A lone tryptophan on a β-strand was the most distinctive residue of the site on this target, a fimbrial protein from Serratia (possibly just one domain of it). The binder was an antibody Fv.

Target sequence: MTLPTVSDSQLSVMSWTAGRTAFQLSLQNCQGALKSAAAFFEAGPSVDSAGRLRNLSGTAKNVVLQLREGSGSYSPIVAGSPSQIANATYYTIPSTGIATLPYVVEYYAMGAATAGTVVSNVVYTLQYK

Starting Fv: VH: DVQLQESGPSLVKPSQTLSLTCSVTGDSITSHDRSWIRKFPGNRLEYMGYVSIGGGGYYNPSLKSRISITRDTSKNQYYLDLNSVTTEDTATYYCANDGLQYWGQGTLVTVSA VL: DIVLTQSPATLSVTPGNSVSLSCRASQSVLMFLHWYQQKSHESPRLLIKYASKLESGIPSRFSGSGSGTDFTLSINSVETEDFGMYFCQQYVIDPITFGGGTKLEIK

Backbone model:
């Protein structure tokens, strides 16, 4: 997925955010014993100690990507943290077995961001209730 | 229960700055991005922008450099400043959380000489 | 900006009948389409989120459907308290945009 281009002036101070972009995960063929699902965003080389996604191969400095819940208060997601088990919003799996999970990704300033590209990734697994 | 309440002047003269306050109760102002929306005569809604959890802002490009949204965490309030107003800025102004689940009651601001 | 076009602009209905309100987006908003009701002298009230999910406390006679660019709000057996303005709203990308509204009025 591709985020919008933003001005580095929007990311000039640590903790400022920009370019908020919604996305969804589509689940198909969910088995009938499962009632609701959420993503668990995994730790890995792309994930920093605060659970944000590093700029792996892009040229911009002092910028990372922040994941957020795509519903309610849009709470930040700490990738790799087991806090996601209790804190995630779970979405009902209807009898059709097709579920849609909403999330948000945005740029997050680690300082005065420089101009350039931001490229990252994250692995997710599904957690069920 | 979360409540949002707008306050400020109901009449502003052209070329002046429109300044509004949103007071939040039942929630910490830093737990959500905090938004301003306005409704023009004729029922057109316009999202104006927000102040983020981290304190930065997003502003609708249609308002460009005329708008500023700030907050004071010690007062649990956030603010709208709209510079160089014209009669076309006459509207009902609402504050809301970033999911737009909770809205203030709205305050009508008339821009008139 | 994503333009949301609501139709009809005004819908007259006798209480007890069912109605459908349309919202069409200028580009795909996926499932990120929400519906609000606004009665005279009140603030907007969230009815439906994510195209089809009923907000807590909203009567089950309200329902939503659609994805992508074409969305429908349905009211089964309209009650007198349902008259007012209805707006759709997208938040797939900034800025948030709203539709022009549909006025639901008594016939």
């Amino acid at each position: 997925m591709t985020l919008p281009t933003v001005s580095d002036s929007q990311l000039s101070v640590m903790s400022w955010t920009a370019g908020r972009t919604a996305f969804q995960l589509s689940l198909q063929n969910c088995q009938g014993a499962l009632k609701s699902a959420a993503a668990f965003f995994e730790a890995g080389p792309s994930v920093d100690s605060a659970g944000r996604l590093r700029n792996l191969s892009g040229t911009a400095k002092n910028v990372v990507l922040q994941l957020r819940e795509g519903s309610g208060s849009y709470s930040p997601i700490v990738a790799g943290s087991p806090s996601q088990i209790a804190n995630a919003t779970y979405y009902t799996i209807p009898s059709t077995g097709i579920a849609t999970l909403p999330y948000v990704v945005e740029y997050y300033a680690m300082g005065a961001a420089t101009a350039g590209t931001v490229v990252s990734n994250v692995v997710y697994t599904l957690q069920y209730k | 229960d979360v409540q949002l309440q707008e306050s400020g002047p109901s009449l502003v003269k052209p070329s002046q700055t429109l300044s509004l306050t949103c007071s939040v109760t039942g929630d910490s102002i830093t737990s959500h991005d905090r938004s301003w929306i306005r409704k023009f005569p004729g029922n057109r809604l316009e999202y104006m922008g927000y102040v983020s959890i981290g304190g930065g802002g997003y502003y609708n490009p249609s308002l460009k450099s005329r708008i500023s949204i700030t907050r004071d965490t010690s007062k649990n309030q956030y603010y709208l400043d709209l510079n160089s107003v014209t009669t076309e800025d006459t509207a009902t102004y609402y504050c809301a959380n970033d999911g737009l689940q909770y809205w203030g009651q709205g305050t009508l601001v008339t821009v008139s000489a | 900006d994503i333009v949301l076009t609501q139709s009809p602009a005004t819908l007259s209905v006798t209480p007890g009948n069912s109605v459908s309100l349309s919202c069409r987006a200028s580009q795909s908003v996926l499932m990120f389409l929400h519906w609000y009701q606004q009665k005279s002298h009140e603030s907007p009230r969230l009815l439906i989120k994510y195209a089809s999910k009923l907000e807590s406390g909203i009567p089950s006679r309200f329902s939503g459907s659609g994805s992508g660019t074409d969305f429908t709000l349905s009211i089964n057996s309209v009650e007198t308290e349902d008259f007012g303005m209805y707006f759709c709203q997208q938040y797939v990308i900034d800025p948030i945009t709203f539709g022009g509204g549909t006025k639901l009025e008594i016939k």

Structures and binding changes alike came from a prediction model, with nothing measured in the lab. Numbering runs sequentially along each chain, and residues without a VH or VL label belong to the target. Each trial was compared with the parent, the best design up to that point.

## Trial 1: VH position 32

VH His32Asp, in CDR-H1, was predicted to destabilize the complex. Neither the starting design nor the variant docked convincingly, so there were no reliable contacts to explain why. The parent was kept.

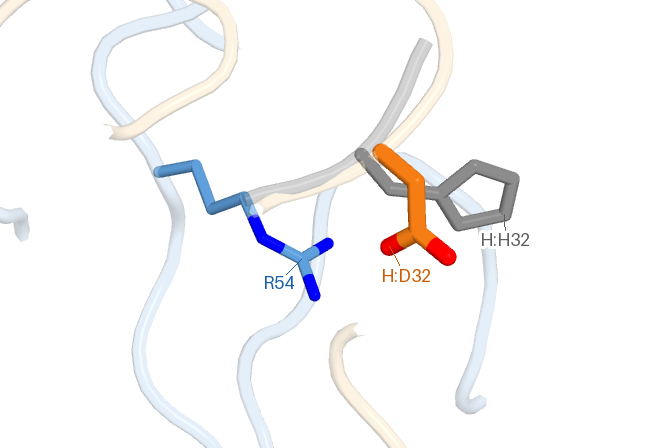
VH His32Asp near target Arg54, with the old binder laid onto the new pose (old side chain gray, new one orange, target residues blue). Only one of the repeated predictions is pictured each time, with dashes for its possible hydrogen bonds; the text follows the consensus of the predictions, so the two can differ.

## Trial 2: VH position 56

With VH Gly56Ser, in CDR-H2, the modelled interface improved greatly. The previously uncertain placement became well defined, with the serine lying against Trp16 and hydrogen bonding to the Thr17 backbone. A side chain here probably gave the loop a grip on the strand that glycine could not provide. This became the parent.

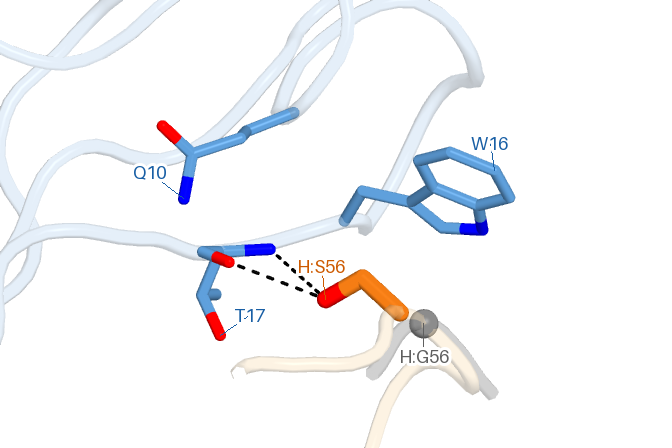
VH Gly56Ser with target Gln10, Trp16 and Thr17.

## Trial 3: VL position 31

VL Met31Lys, in CDR-L1, was expected to help, and was carried forward. Methionine had rested on Gln24 and Thr100, whereas lysine only grazed them. The benefit may have been indirect: VL Tyr50 traded hydrogen bonds to Tyr74 and the Gly70 backbone for bonds to Gln24 and Thr100, and also settled against target Tyr91.

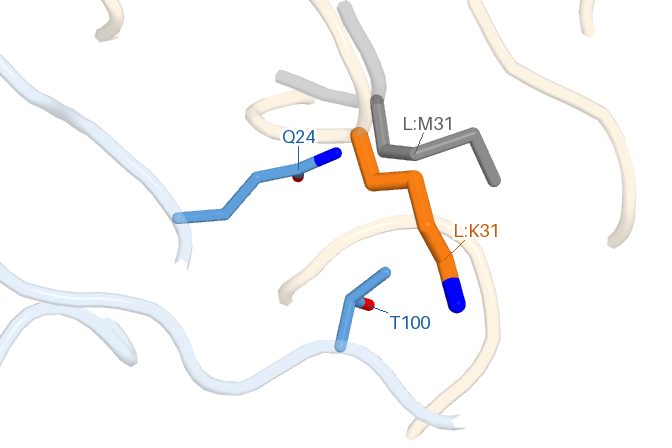
VL Met31Lys with target Gln24 and Thr100.

## Trial 4: VL positions 30 and 53

VL Leu30Phe/Lys53Arg left the predicted stability essentially unchanged, so the parent stayed. In CDR-L1, phenylalanine made less contact with Gln24 than leucine had. In CDR-L2, arginine leaned on target Tyr91 just as lysine did, while VL Tyr50 lost touch with that ring. The larger side chains brought no evident gain.

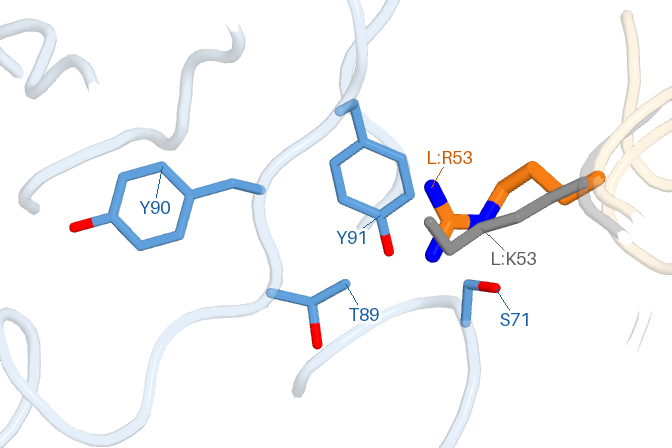
VL Lys53Arg with target Ser71, Thr89, Tyr90 and Tyr91.

## Trial 5: VL position 32

The VL Phe32Tyr variant was expected to be a much weaker binder, and was dropped. This CDR-L1 phenylalanine had nestled against Ala22, Phe23, Gln24 and Pro102; with tyrosine, the Fv no longer had a dependable placement. The likely reason was that this snug, largely nonpolar spot offered an added hydroxyl neither room nor a partner.

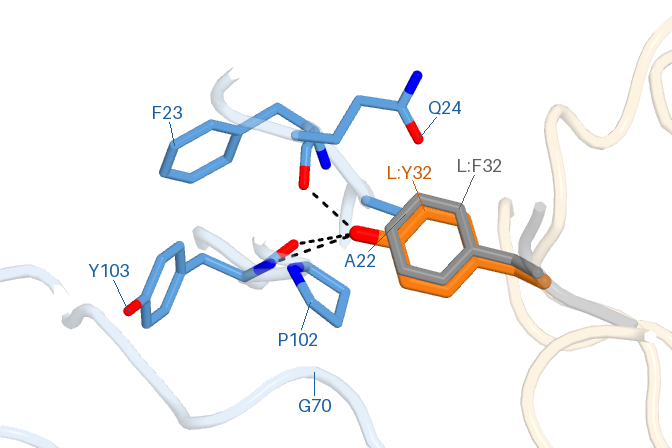
VL Phe32Tyr with target Ala22, Phe23, Gln24, Gly70, Pro102 and Tyr103.

## Trial 6: VL position 94

VL Asp94Glu, in CDR-L3, was inferior by the score and was not kept. Aspartate had formed a salt bridge with Arg20, but glutamate hardly met it, and VH Tyr47 lost its hydrogen bond to the same arginine. An unfavorable approach of VH Asp33 to Glu106 also disappeared. With the charge conserved, the extra methylene presumably misplaced the carboxylate.

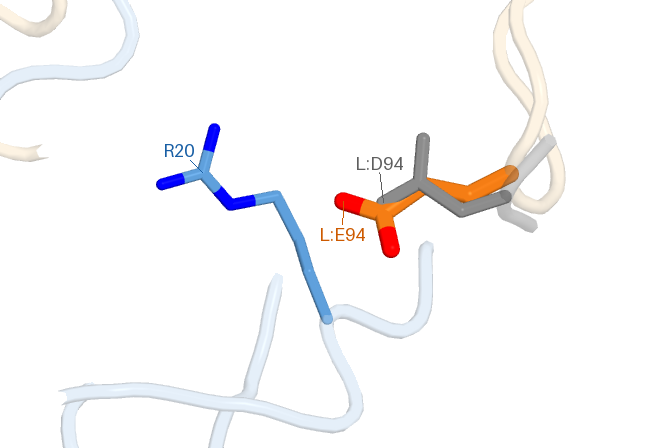
VL Asp94Glu with target Arg20.

## Trial 7: VH position 56 and VL position 91

Pairing VH Ser56Arg with VL Tyr91Arg made no clear difference to the modelled interface, and neither swap was retained. VH Arg56 still covered Trp16 but bonded to the backbone of Gln10 instead of Thr17, which VH Tyr58 took over. VL Arg91, in CDR-L3, stayed against Tyr74 but brought positive charge near Arg20, and VH Tyr47 and VH Tyr50 lost their contacts there. Gains and losses may have cancelled.

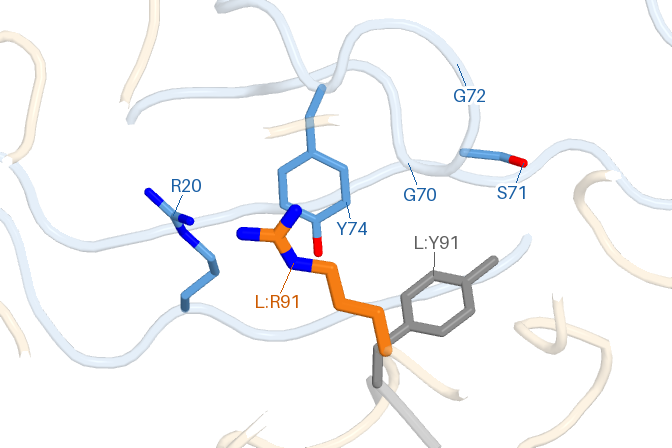
VL Tyr91Arg with target Arg20, Gly70, Ser71, Gly72 and Tyr74.

## Trial 8: VL positions 50 and 91

VL Tyr50Trp/Tyr91Arg was predicted to destabilize the complex severely, and was discarded. The CDR-L2 tryptophan lay against Ser71, Tyr91, Thr100 and Pro102 of the target, but lacked tyrosine's hydrogen bonds to Gln24 and Thr100. VL Arg91 again approached Arg20, which lost its bonds to VL Asp94 and VH Tyr47, and VH Asp98 left Tyr74. Either swap could have contributed, since neither was tried alone.

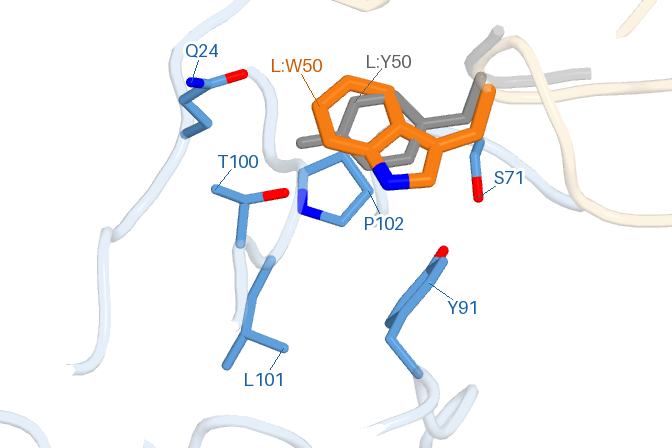
VL Tyr50Trp with target Gln24, Ser71, Tyr91, Thr100, Leu101 and Pro102.

## Trial 9: VH position 57 and VL position 53

VH Gly57Pro/Lys53Ile, the latter swap in VL, was predicted to stabilize the complex and became the parent. Proline packed against Trp16, where glycine had made no lasting contact, and may have stiffened CDR-H2. Isoleucine kept lysine's contact with target Tyr91, plausibly suiting the ring better without a charge. The credit could not be divided, and the gain came despite VH Gly54 losing a backbone hydrogen bond to Ser15 and VL Tyr50 leaving target Tyr91.

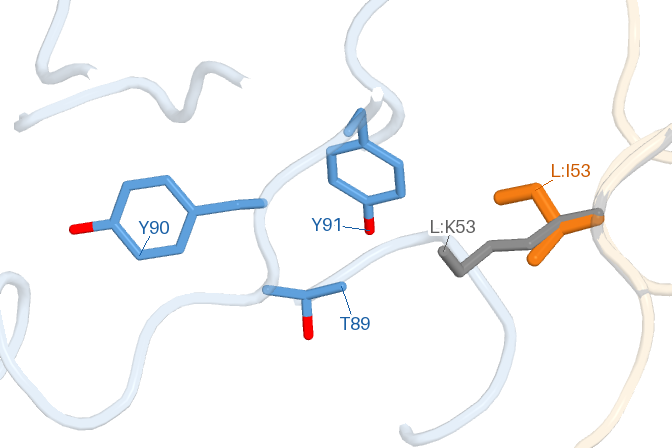
VL Lys53Ile with target Thr89, Tyr90 and Tyr91.

## Trial 10: VH positions 53 and 54

The modelled interface deteriorated sharply with VH Ile53Glu/Gly54Asn, both in CDR-H2, so the parent stood. Isoleucine had rested on Pro76; glutamate instead formed a salt bridge with Arg68. VH Asp33 and VH Asp98 both lost their bridges to that arginine, and VH Asp98 also came off Tyr74. Asparagine only brushed Ser15 and Tyr108, much as glycine had brushed Ser15 and Trp16.

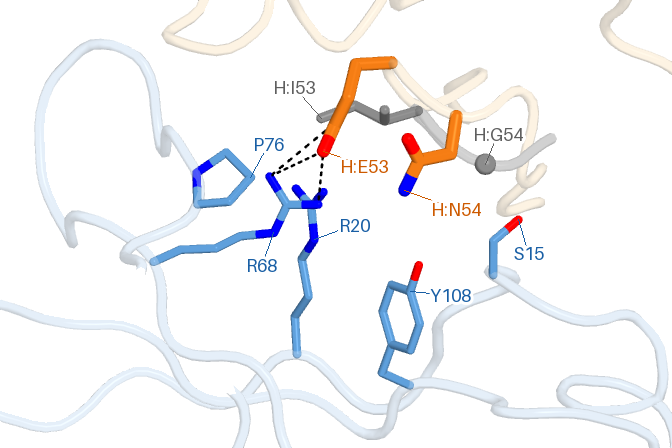
VH Ile53Glu/Gly54Asn with target Ser15, Arg20, Arg68, Pro76 and Tyr108.

## Trial 11: VH position 54

VH Gly54Asn alone was expected to hurt, and was set aside. Asparagine sat more firmly on Ser15 than glycine had, and VH Ser56 gained a hydrogen bond to Thr17, so the contacts did not explain the result. The loop may have needed glycine's backbone freedom.

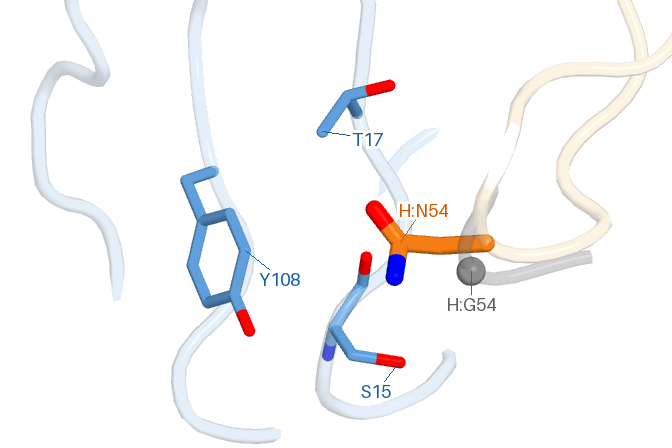
VH Gly54Asn with target Ser15, Thr17 and Tyr108.

## Trial 12: VL position 94

Tried on the newer parent, VL Asp94Glu again gave a predicted weaker binder and was rejected. The Arg20 salt bridge gave way to glancing contact with Gly19 and Arg20. New hydrogen bonds, including one from VL Tyr91 to Arg20, evidently did not compensate. The repeat suggested that the acid's length mattered.

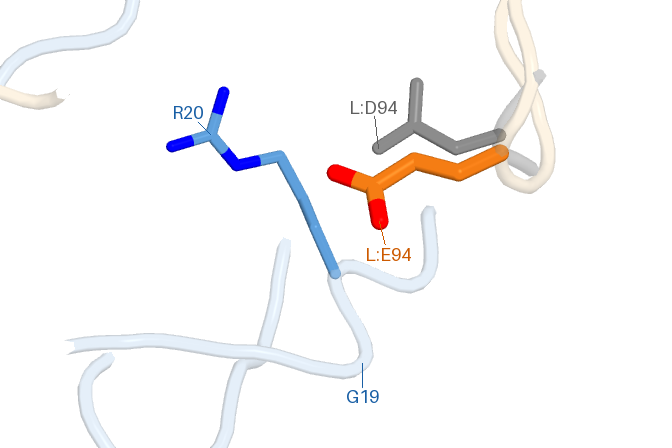
VL Asp94Glu with target Gly19 and Arg20.

## Trial 13: VH position 53

On its own, VH Ile53Glu was inferior by the score, though less so than when paired with VH Gly54Asn. Glutamate again left Pro76 for Arg68, displacing VH Asp33 and VH Asp98 from the arginine. A further acid apparently competed for an already satisfied charge while sacrificing a hydrophobic contact. Isoleucine stayed.

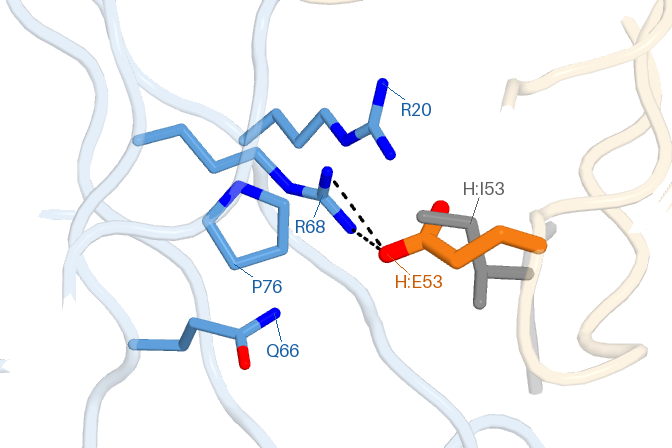
VH Ile53Glu with target Arg20, Gln66, Arg68 and Pro76.

## Trial 14: VL position 96

VL Ile96Thr, in CDR-L3, was expected neither to help nor to hurt, and was not adopted. Isoleucine had only skimmed Arg20 and threonine made no consistent contact, while VL Tyr50 picked up Ser71. The position seemed peripheral.

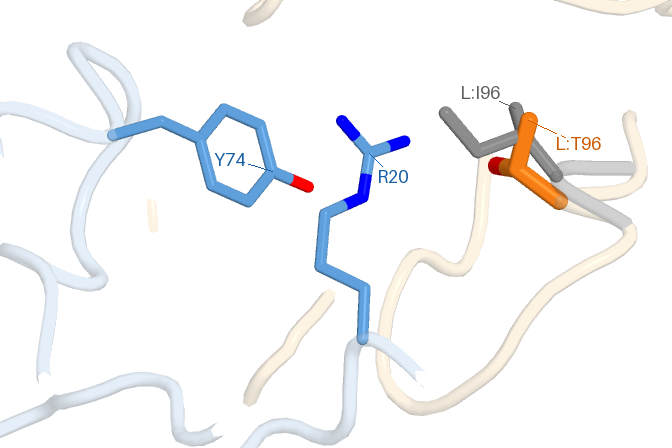
VL Ile96Thr with target Arg20 and Tyr74.

## Trial 15: VH position 55

With VH Gly55Tyr, in CDR-H2, the modelled interface deteriorated, and the parent was kept. Tyrosine had little more contact with Trp16 than glycine, and VH Gly54 regained its backbone bond to Ser15. The contacts left the loss unexplained, though a bulky residue may have strained the loop.

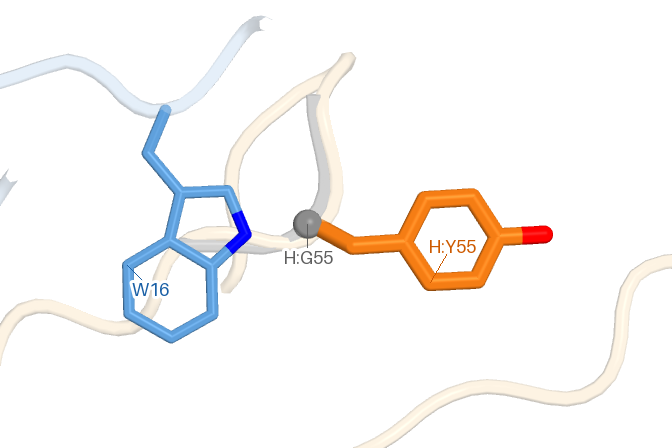
VH Gly55Tyr with target Trp16.

## The best design and what the target wants

The best design came from trial 9, carrying VH Gly56Ser/Gly57Pro and VL Met31Lys/Lys53Ile. It had a confidently modelled interface and was expected to be a far stronger binder than the start.

Final Fv: VH: DVQLQESGPSLVKPSQTLSLTCSVTGDSITSHDRSWIRKFPGNRLEYMGYVSIGGSPYYNPSLKSRISITRDTSKNQYYLDLNSVTTEDTATYYCANDGLQYWGQGTLVTVSA VL: DIVLTQSPATLSVTPGNSVSLSCRASQSVLKFLHWYQQKSHESPRLLIKYASILESGIPSRFSGSGSGTDFTLSINSVETEDFGMYFCQQYVIDPITFGGGTKLEIK

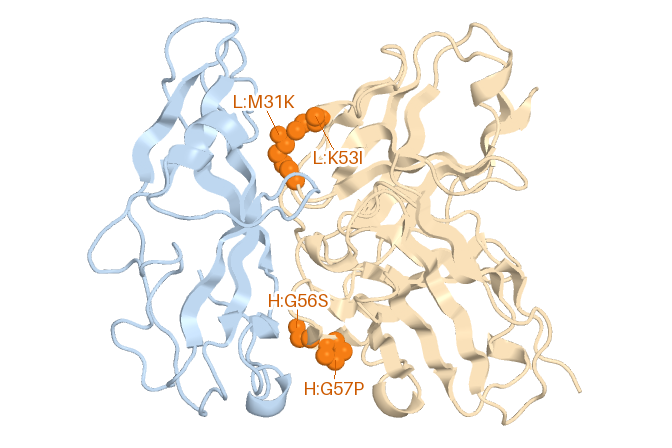
The final complex, with the target pale blue, the binder pale orange and side chains that differ from the start as orange spheres.

The predictions favored covering Trp16 from CDR-H2, with serine at VH 56 also bonding to the Thr17 backbone, proline at VH 57, and glycines kept at VH 54 and 55. The target's arginines were served by short acids: VH Asp33 bridged both Arg20 and Arg68, VH Asp98 paired with Arg68, and VL Asp94 with Arg20.

Nonpolar side chains suited VL 32 (phenylalanine against Ala22, Phe23, Gln24 and Pro102) and VH 53 (isoleucine on Pro76). VL Tyr50 supplied hydrogen bonds to Gln24 and Thr100, with lysine preferred over methionine at VL 31. VL Ile53 lay on target Tyr91, although its benefit was seen only alongside VH Pro57.

The predictions argued against a hydroxyl on VL Phe32, a longer acid at VL 94, an extra acid at VH 53, replacing the glycines at VH 54 and 55, and combining VL Trp50 with VL Arg91.